Q: What surface of the target does the binder cover?

A: The target is a HigB family toxin from Pseudanabaena, part of a type II toxin-antitoxin system. The binder, a nanobody, covers strands bearing a mix of hydrophobic and charged side chains, along with neighboring loops. No lab measurement is involved: the structures are computed, and so is the verdict on each mutation.

Q: Here are the starting sequences, numbered sequentially along each chain rather than by an antibody scheme.

Target: MNIIFSRKLENFYANHPKSKNLLRSWSKRIQNISPKHFVELREFFQQADQVGELTVFNIGSNYRLIAQIDYESQKIIIREVLPHKEYERSKWKKQ

Nanobody: EVQLVESGGGVVQPGGSLRLSCVASRITSSLPLMAWYRQTPGNQRDWLATILSSGSKYYADSVKGRFTVSRDNAKNTVYLQMNSLRPEDTALYYCRDGYYGYWGQGTLVTVSS

In silico complex, binder last:
């Protein structure tokens, strides 16, 4: 698929260096697949979730990527890349 | 675990308005993706609107122009302003944390004359 707004990935890992290799790996995988619908996408990304028009990807355990996918045109539009607060969540669960 | 509590449901006449609230608790920071759904008996939950922590907003075609999602990050609250309500908007309305996947308990909206 063709990635739209790929500059958002570069901007994110400039401020989150541990995400760089994970995001580059995600980008390469996305570019090498041509899923026709969400069910087929999940064969490559088993933890992907669909929330209306948005698709949420797990980027390792510590990050999330939010995109819109146009399967007909094979375009994936990056909306946001966000840190995941898994450490803080685990800390709350232990208390 | 994240806890979500919806409120603001009630009975309203056709053409009326309601504002729903969803308060998130037991969180360490603002939730990055919050969504509204609704459900009628015997049917699956229908997505209505999504708001990101950035303020970006997304709507289902069925509610565009009538519903507005918003958030107050200081209060960890997401709102759904529903205008020009119709009898087919009668449903149990849920908020969802699209980041961790938690659901609220729902708040009932009834649109009838």
């Amino acid at each position: 698929m063709n990635i739209i707004f790929s500059r958002k990935l570069e901007n994110f890992y400039a401020n989150h260096p541990k995400s760089k290799n994970l995001l580059r790996s995600w980008s390469k995988r996305i570019q090498n697949i041509s899923p026709k619908h969400f069910v087929e996408l999940r064969e490559f990304f088993q933890q992907a979730d669909q929330v209306g028009e948005l698709t949420v990807f797990n980027i390792g355990s510590n990050y999330r990527l939010i995109a819109q996918i146009d399967y007909e045109s094979q375009k994936i539009i990056i909306r946001e890349v966000l840190p995941h607060k898994e450490y803080e969540r685990s800390k709350w669960k232990k208390q | 675990e994240v806890q979500l509590v919806e409120s603001g449901g009630g009975v309203v006449q056709p053409g009326g308005s309601l504002r729903l609230s969803c308060v998130a608790s037991r969180i360490t920071s603002s939730l990055p993706l919050m969504a509204w759904y609704r459900q009628t008996p015997g049917n699956q939950r229908d997505w209505l609107a999504t708001i990101l922590s950035s303020g970006s907003k997304y709507y289902a075609d069925s509610v565009k122009g009538r519903f507005t999602v918003s958030r107050d990050n200081a209060k960890n609250t997401v709102y759904l302003q529903m205008n020009s309500l119709r009898p087919e908007d009668t449903a149990l309305y849920y908020c969802r944390d699209g980041y961790y996947g938690y659901w609220g308990q729902g708040t009932l909206v009834t649109v009838s004359s």

Each trial mutates the baseline, the best nanobody so far. What happens with Ser53 to His and Ser56 to Leu, both in CDR2?

A: The pair is predicted to be harmless. Both serines only graze the target's Glu80, and the larger replacements stay peripheral, His53 by the target's Glu80 and Leu56 by its Arg79. Contacts appear elsewhere, including a hydrogen bond from the binder's Tyr58 to that arginine, but bring no clear benefit. The baseline stays.

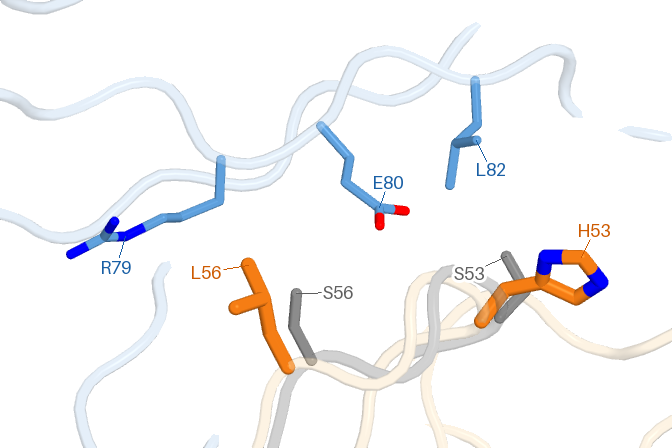
Ser53 to His and Ser56 to Leu near the target's Arg79, Glu80 and Leu82, with old side chains gray, new ones orange and target residues blue. Here and below, any dashes link polar atoms that lie close in one sampled model; a bond that most other predictions lack is treated as absent in the text.

Q: What about Tyr58 to His in CDR2, with Gly98 to Tyr in CDR3?

A: That is a predicted loss, and it is dropped. Tyr58 rests against the target's Leu54, while Gly98 lies close to its Asp49, Val51 and Val56. The variant cannot be placed reliably, so either a smaller ring at 58 or crowding at 98 could be responsible.

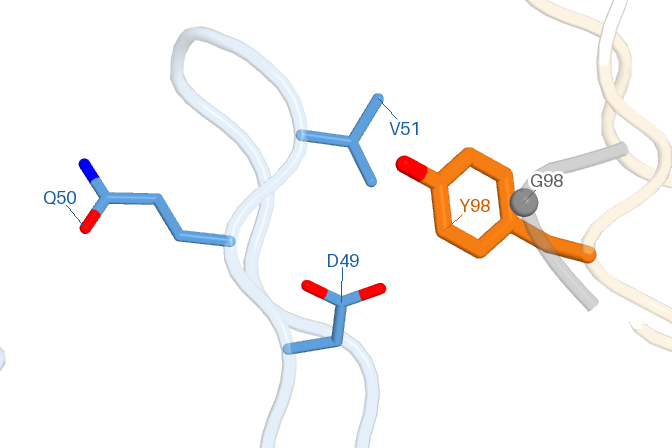
Gly98 to Tyr beside the target's Asp49, Gln50 and Val51.

Q: And Ser29 to Gln in CDR1, with Leu52 to Ile in CDR2?

A: They are predicted to be helpful and form the new baseline. Gln29 brushes the target's Tyr87 as well as Lys85. Ile52 keeps leucine's contact with the target's Glu80 but loses that with Ile66, while the binder's Ser53 and the backbone of Ser54 gain hydrogen bonds to Glu80. The binder's Val2 also meets the target's Tyr87. The branched isoleucine may reseat CDR2, though neither mutation is tested alone.

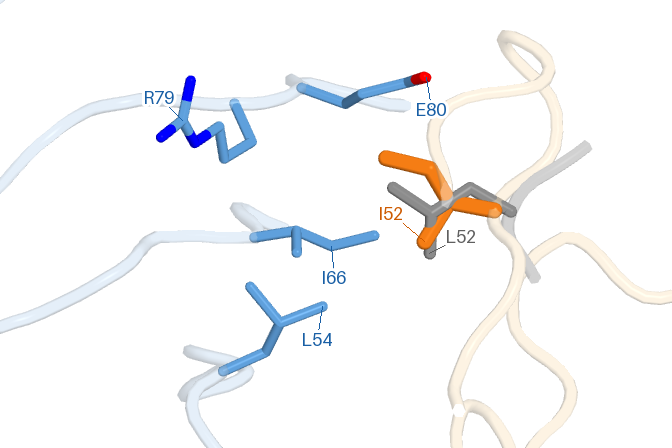
Leu52 to Ile among the target's Leu54, Ile66, Arg79 and Glu80.

Q: How do Thr28 to Asp in CDR1 and Tyr59 to Phe in CDR2 fare?

A: They are predicted to be harmless, and the baseline stands. Thr28 lies against the target's Tyr87 and hydrogen-bonds to it through the backbone. Asp28 trades this for salt bridges with the target's Lys85 and Lys91, apparently an even exchange. Position 59 only skims the target's Glu53, with or without its hydroxyl.

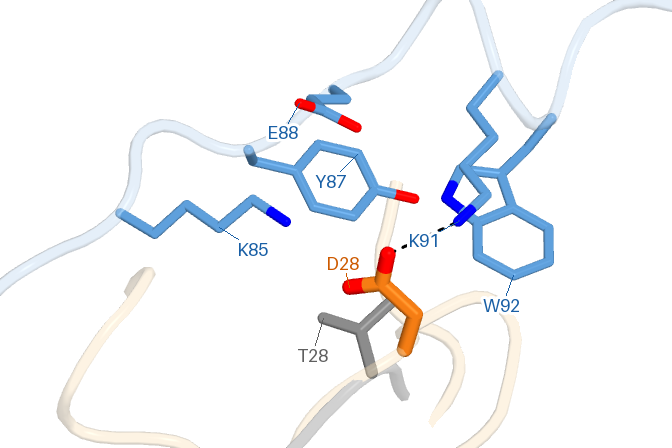
Thr28 to Asp near the target's Lys85, Tyr87 and Lys91.

Q: What does Arg96 to Asn do in CDR3?

A: The predicted effect is neutral, so arginine stays. It forms a salt bridge with the target's Asp49 and a hydrogen bond to the backbone of Gln50. The shorter Asn96 loses both and hardly reaches the target's Val51. The bridge seems dispensable, perhaps because water competes well for charged groups.

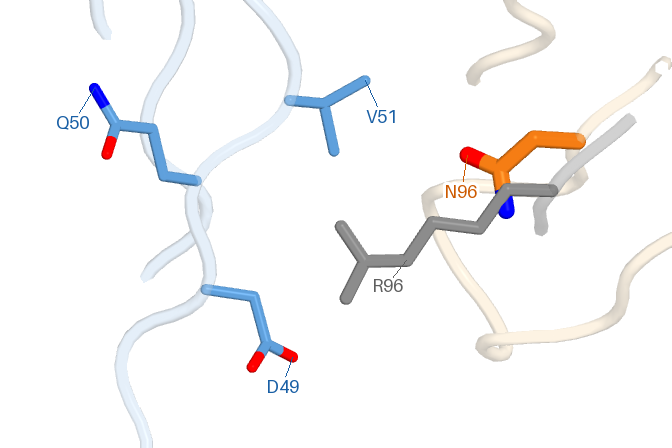
Arg96 to Asn by the target's Asp49, Gln50 and Val51.

Q: Suppose Leu33 goes to Lys in CDR1, and Ser54 to Asp in CDR2?

A: A large predicted loss rules them out, with no dependable binding arrangement. Leu33 sits on the target's hydrophobic Val51 and Ile66, where lysine would risk burying a charge. Ser54 hydrogen-bonds to the target's Glu80, which would tend to repel aspartate. Either could explain the result.

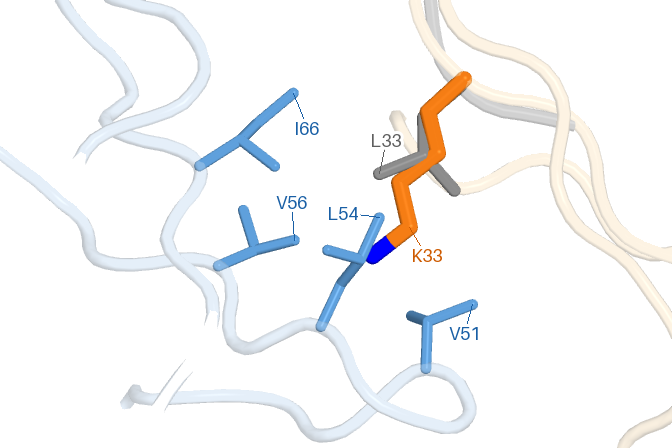
Leu33 to Lys, overlaid on the earlier design's pose, with the target's Val51, Leu54, Val56 and Ile66.

Q: What about Leu31 to Ile and Leu33 to Thr, both in CDR1?

A: These are predicted to be very harmful and are discarded. Leu31 has no lasting target contact, whereas a short, polar threonine at 33 would cover the target's Val51 and Ile66 less well. No reliable complex emerges. Position 33 is the likelier cause, although Ile31 could disturb the loop.

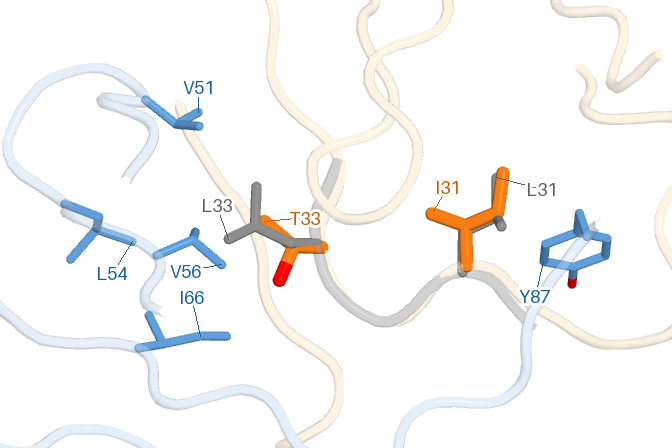
Leu33 to Thr and Leu31 to Ile, overlaid on the earlier design's pose, with the target's Val51, Ile66 and Tyr87.

Q: And Tyr58 to Thr in CDR2, with Arg96 to Ile in CDR3?

A: The result is a predicted loss, leaving the baseline unchanged. Tyr58 lies on the target's Leu54 and now hydrogen-bonds to its Arg79, but Thr58 merely grazes its Glu53. Ile96 exchanges arginine's polar contacts for packing on the target's Trp92. Since asparagine is tolerated at 96, suspicion falls on the missing tyrosine.

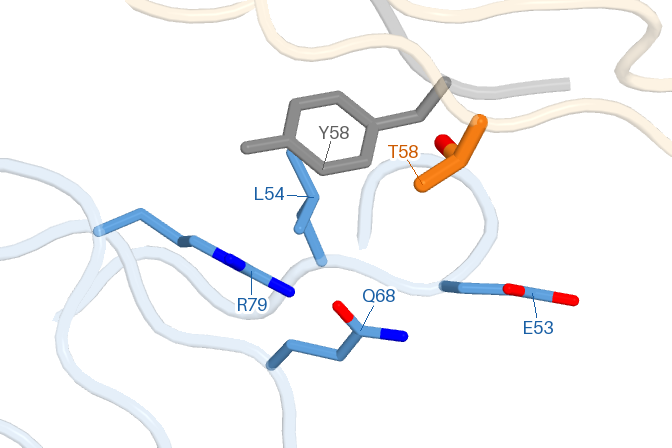
Tyr58 to Thr near the target's Glu53, Leu54, Gln68 and Arg79.

Q: How about Tyr58 to Lys in CDR2, with Tyr102 to Arg in CDR3?

A: The combination is predicted to be very harmful and is set aside. Lysine removes the ring from the target's Leu54 and could bring positive charge near its Arg79. Tyr102 has only slight contact with the target's Tyr87. With the variant's placement uncertain, the blame cannot be divided.

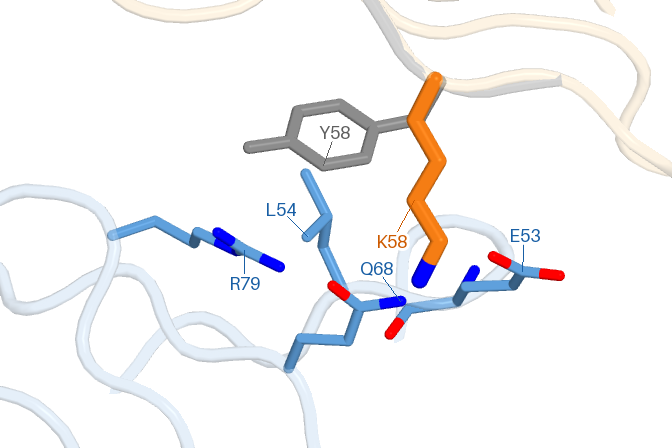
Tyr58 to Lys, overlaid on the earlier design's pose, with the target's Glu53, Leu54 and Arg79.

Q: What follows from Ala35 to Phe in CDR1 and Tyr58 to Gln in CDR2?

A: A large predicted loss, with no trustworthy pose, so neither is kept. Ala35 just reaches the target's Val51, and phenylalanine may not fit there. Glutamine can hydrogen-bond but offers the target's Leu54 no ring. Each replacement of Tyr58 so far accompanies a loss, though always alongside another mutation.

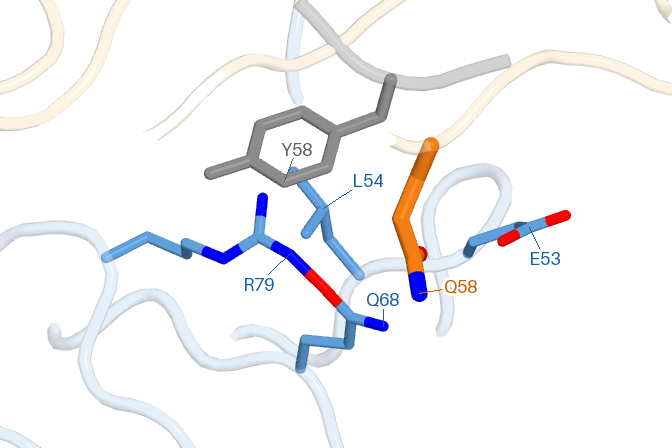
Tyr58 to Gln beside the target's Glu53, Leu54 and Arg79.

Q: What does Tyr100 to Asp do in CDR3?

A: It is predicted to be helpful and joins the baseline. Tyrosine lies along the target's His84, Lys85 and Tyr87, with a hydrogen bond to the Lys85 backbone. Aspartate keeps contact with His84, hydrogen-bonds to it and forms a salt bridge with the target's Arg64. A compact acid appears to suit this basic patch better than a large ring.

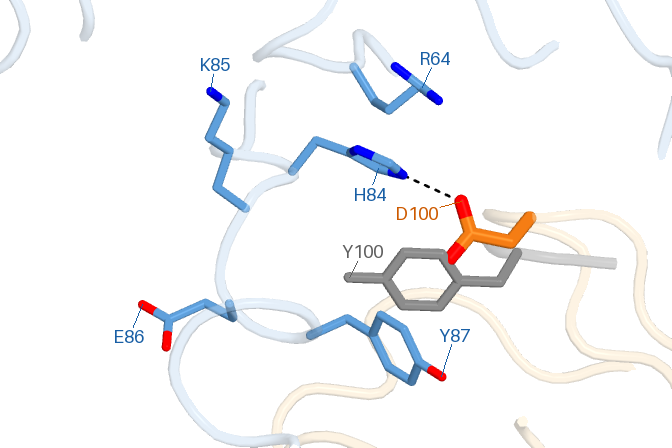
Tyr100 to Asp among the target's Arg64, His84, Lys85 and Tyr87.

Q: And Tyr99 to Leu with Gly101 to Asp, also in CDR3?

A: Together they give a predicted gain and are carried forward. Tyr99 touches the target's Arg64, Leu82 and His84 and hydrogen-bonds to nearby backbone. Leu99 instead nestles against the target's Val56 and Arg64, plausibly a better hydrophobic fit. Yet Asp101, replacing a glycine with no steady contact, approaches the target's like-charged Asp49, and the binder's Asp100 loses its salt bridge. The contacts only partly explain the gain.

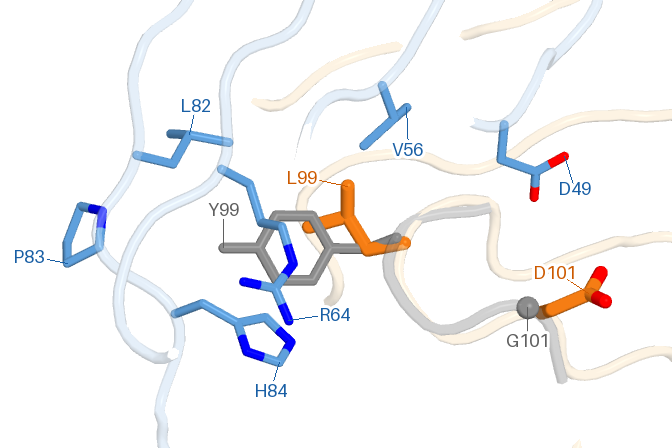
Tyr99 to Leu and Gly101 to Asp near the target's Asp49, Val56, Arg64 and His84.

Q: What about Tyr59 to Ser in CDR2, with Leu99 to Pro in CDR3?

A: They are predicted to be very harmful and go no further. Tyr59 scarcely meets the target's Glu53, but Leu99 packs against its Val56 and Arg64. Proline has less reach and constrains the backbone, so it may distort CDR3. That is conjecture, as the variant has no reliable pose.

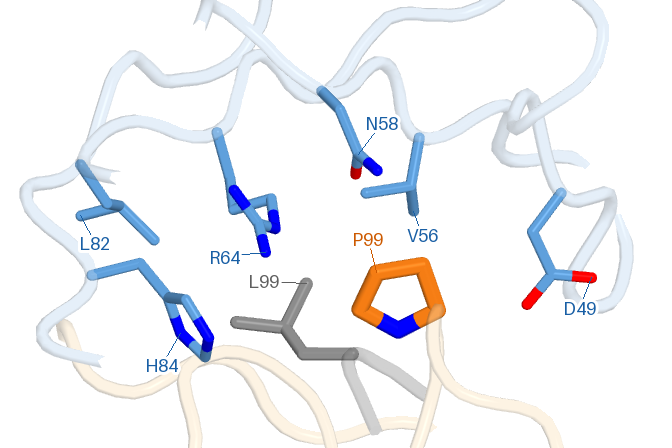
Leu99 to Pro by the target's Val56, Arg64 and His84.

Q: How does Gly98 to Lys fare in CDR3?

A: Alone, it brings a large predicted loss, so glycine stays. Gly98 sits close to the target's Asp49, Val51 and Val56. Lysine might seem a partner for that aspartate, but no convincing complex forms. Taken with the earlier tyrosine, this suggests too little room, or a backbone shape that needs glycine.

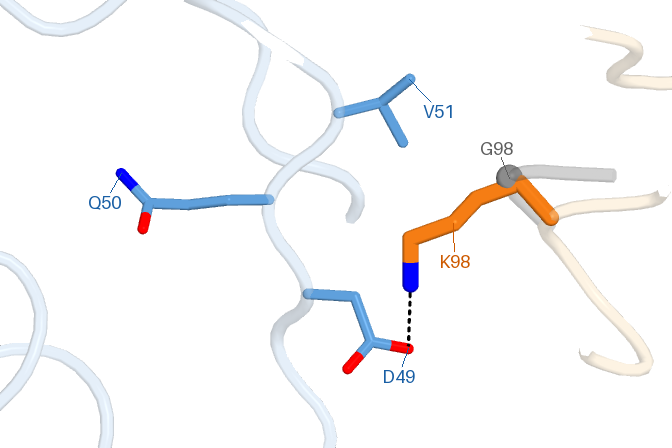
Gly98 to Lys beside the target's Asp49, Gln50 and Val51.

Q: And Ser53 to Ala in CDR2?

A: This is predicted to be harmless, and the baseline holds. Alanine gives up serine's hydrogen bond to the target's Glu80 and only grazes that residue. The hydroxyl seems to matter little, consistent with the earlier tolerance of histidine.

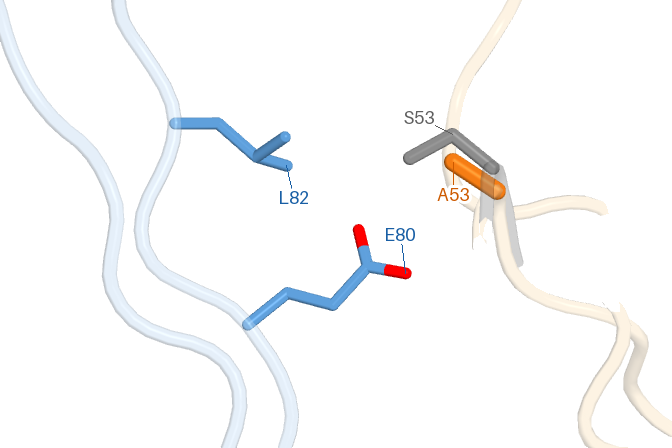
Ser53 to Ala near the target's Glu80 and Leu82.

Q: What happens with Asp100 to Tyr and Tyr102 to Gln in CDR3?

A: They produce a predicted loss and are not kept. Like aspartate, Tyr100 hydrogen-bonds to the target's His84, and it adds packing on His84, Lys85 and Tyr87. Gln102 skims the target's Arg89, where tyrosine has no steady contact. More contact need not mean improvement: the result fits the earlier preference for Asp100, though Gln102 may contribute.

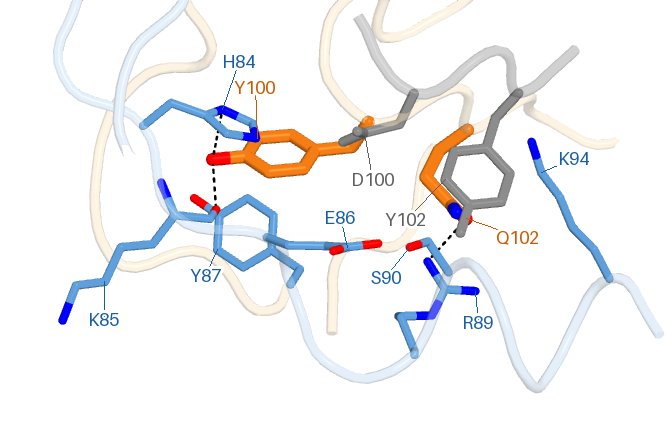
Asp100 to Tyr and Tyr102 to Gln with the target's His84, Lys85, Tyr87 and Arg89.

Q: What about Ser53 to Pro in CDR2, with Tyr102 to Phe in CDR3?

A: A large predicted gain makes this the baseline. Pro53 replaces a hydrogen bond to the target's Glu80 with packing on Glu80 and Leu82, and may stiffen CDR2. Phe102 settles against the target's Tyr87 and Arg89, which tyrosine does not steadily reach. The binder's Thr28 and Gln29 gain backbone hydrogen bonds to Tyr87, while its Pro32 and Ile52 lose some packing. Both mutations may contribute.

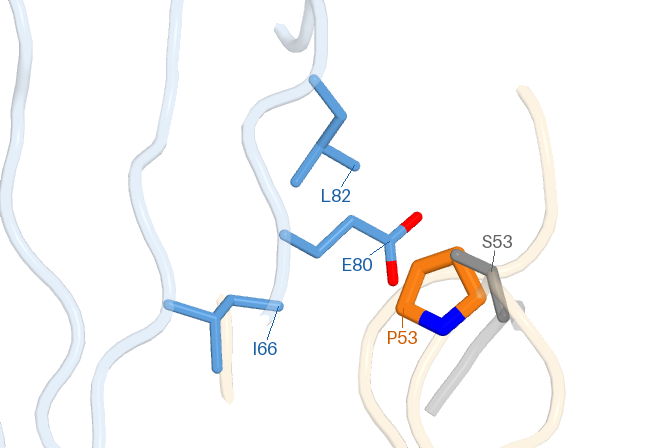
Ser53 to Pro beside the target's Ile66, Glu80 and Leu82.

Q: And Phe102 to Val in CDR3?

A: That is predicted to be harmful, so phenylalanine stays. Valine loses the packing on the target's Tyr87 and Arg89. The binder's Val2 and Thr28 also lose contacts with Tyr87, and its Gln29 with the target's His84. The ring seems to help seat this whole target loop, which a small hydrophobic side chain cannot manage.

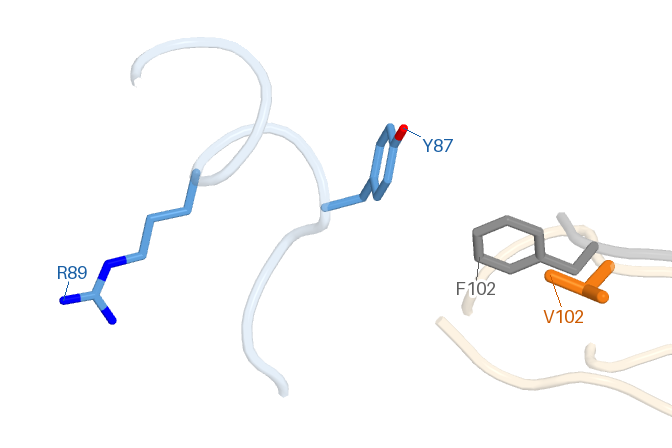
Phe102 to Val near the target's Tyr87 and Arg89.

Q: Which design is best overall?

A: The one carrying Gln29, Ile52, Pro53, Leu99, Asp100, Asp101 and Phe102. It is a large predicted gain over the start, with a confidently modelled interface.

Its sequence: EVQLVESGGGVVQPGGSLRLSCVASRITQSLPLMAWYRQTPGNQRDWLATIIPSGSKYYADSVKGRFTVSRDNAKNTVYLQMNSLRPEDTALYYCRDGLDDFWGQGTLVTVSS

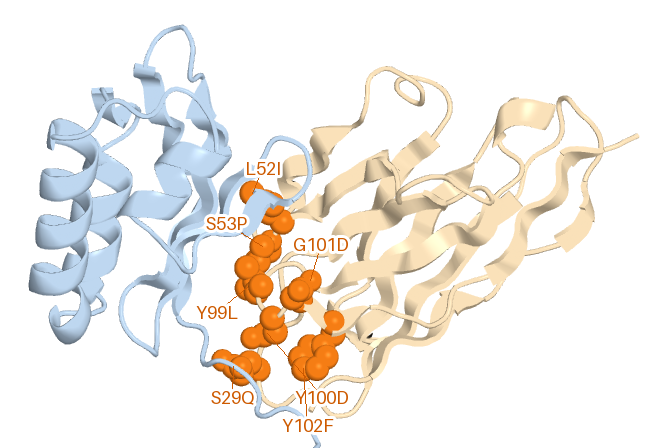
The final complex, with the target pale blue, the binder pale orange and side chains that differ from the start as orange spheres.

Q: So what does this target want from a binder?

A: On the strands, the predictions favor hydrophobic cover: binder Leu33 on the target's Val51 and Ile66, Tyr58 on its Leu54, Leu99 on its Val56 and Arg64, and Pro53 by its Leu82, with Ser54 hydrogen-bonding to its Glu80. These preferences rest on paired mutations, so they are tentative.

Single mutations give firmer support for glycine at binder position 98, a small acid at 100 beside the target's His84, and phenylalanine at 102 against its Tyr87 and Arg89, with CDR1 holding the same loop. Extra salt bridges do not reliably help.

The predictions argue against bulk at binder positions 98 and possibly 35, polar or charged side chains at 33, an acid at 54, proline at 99, and giving up the rings at 58 and 102.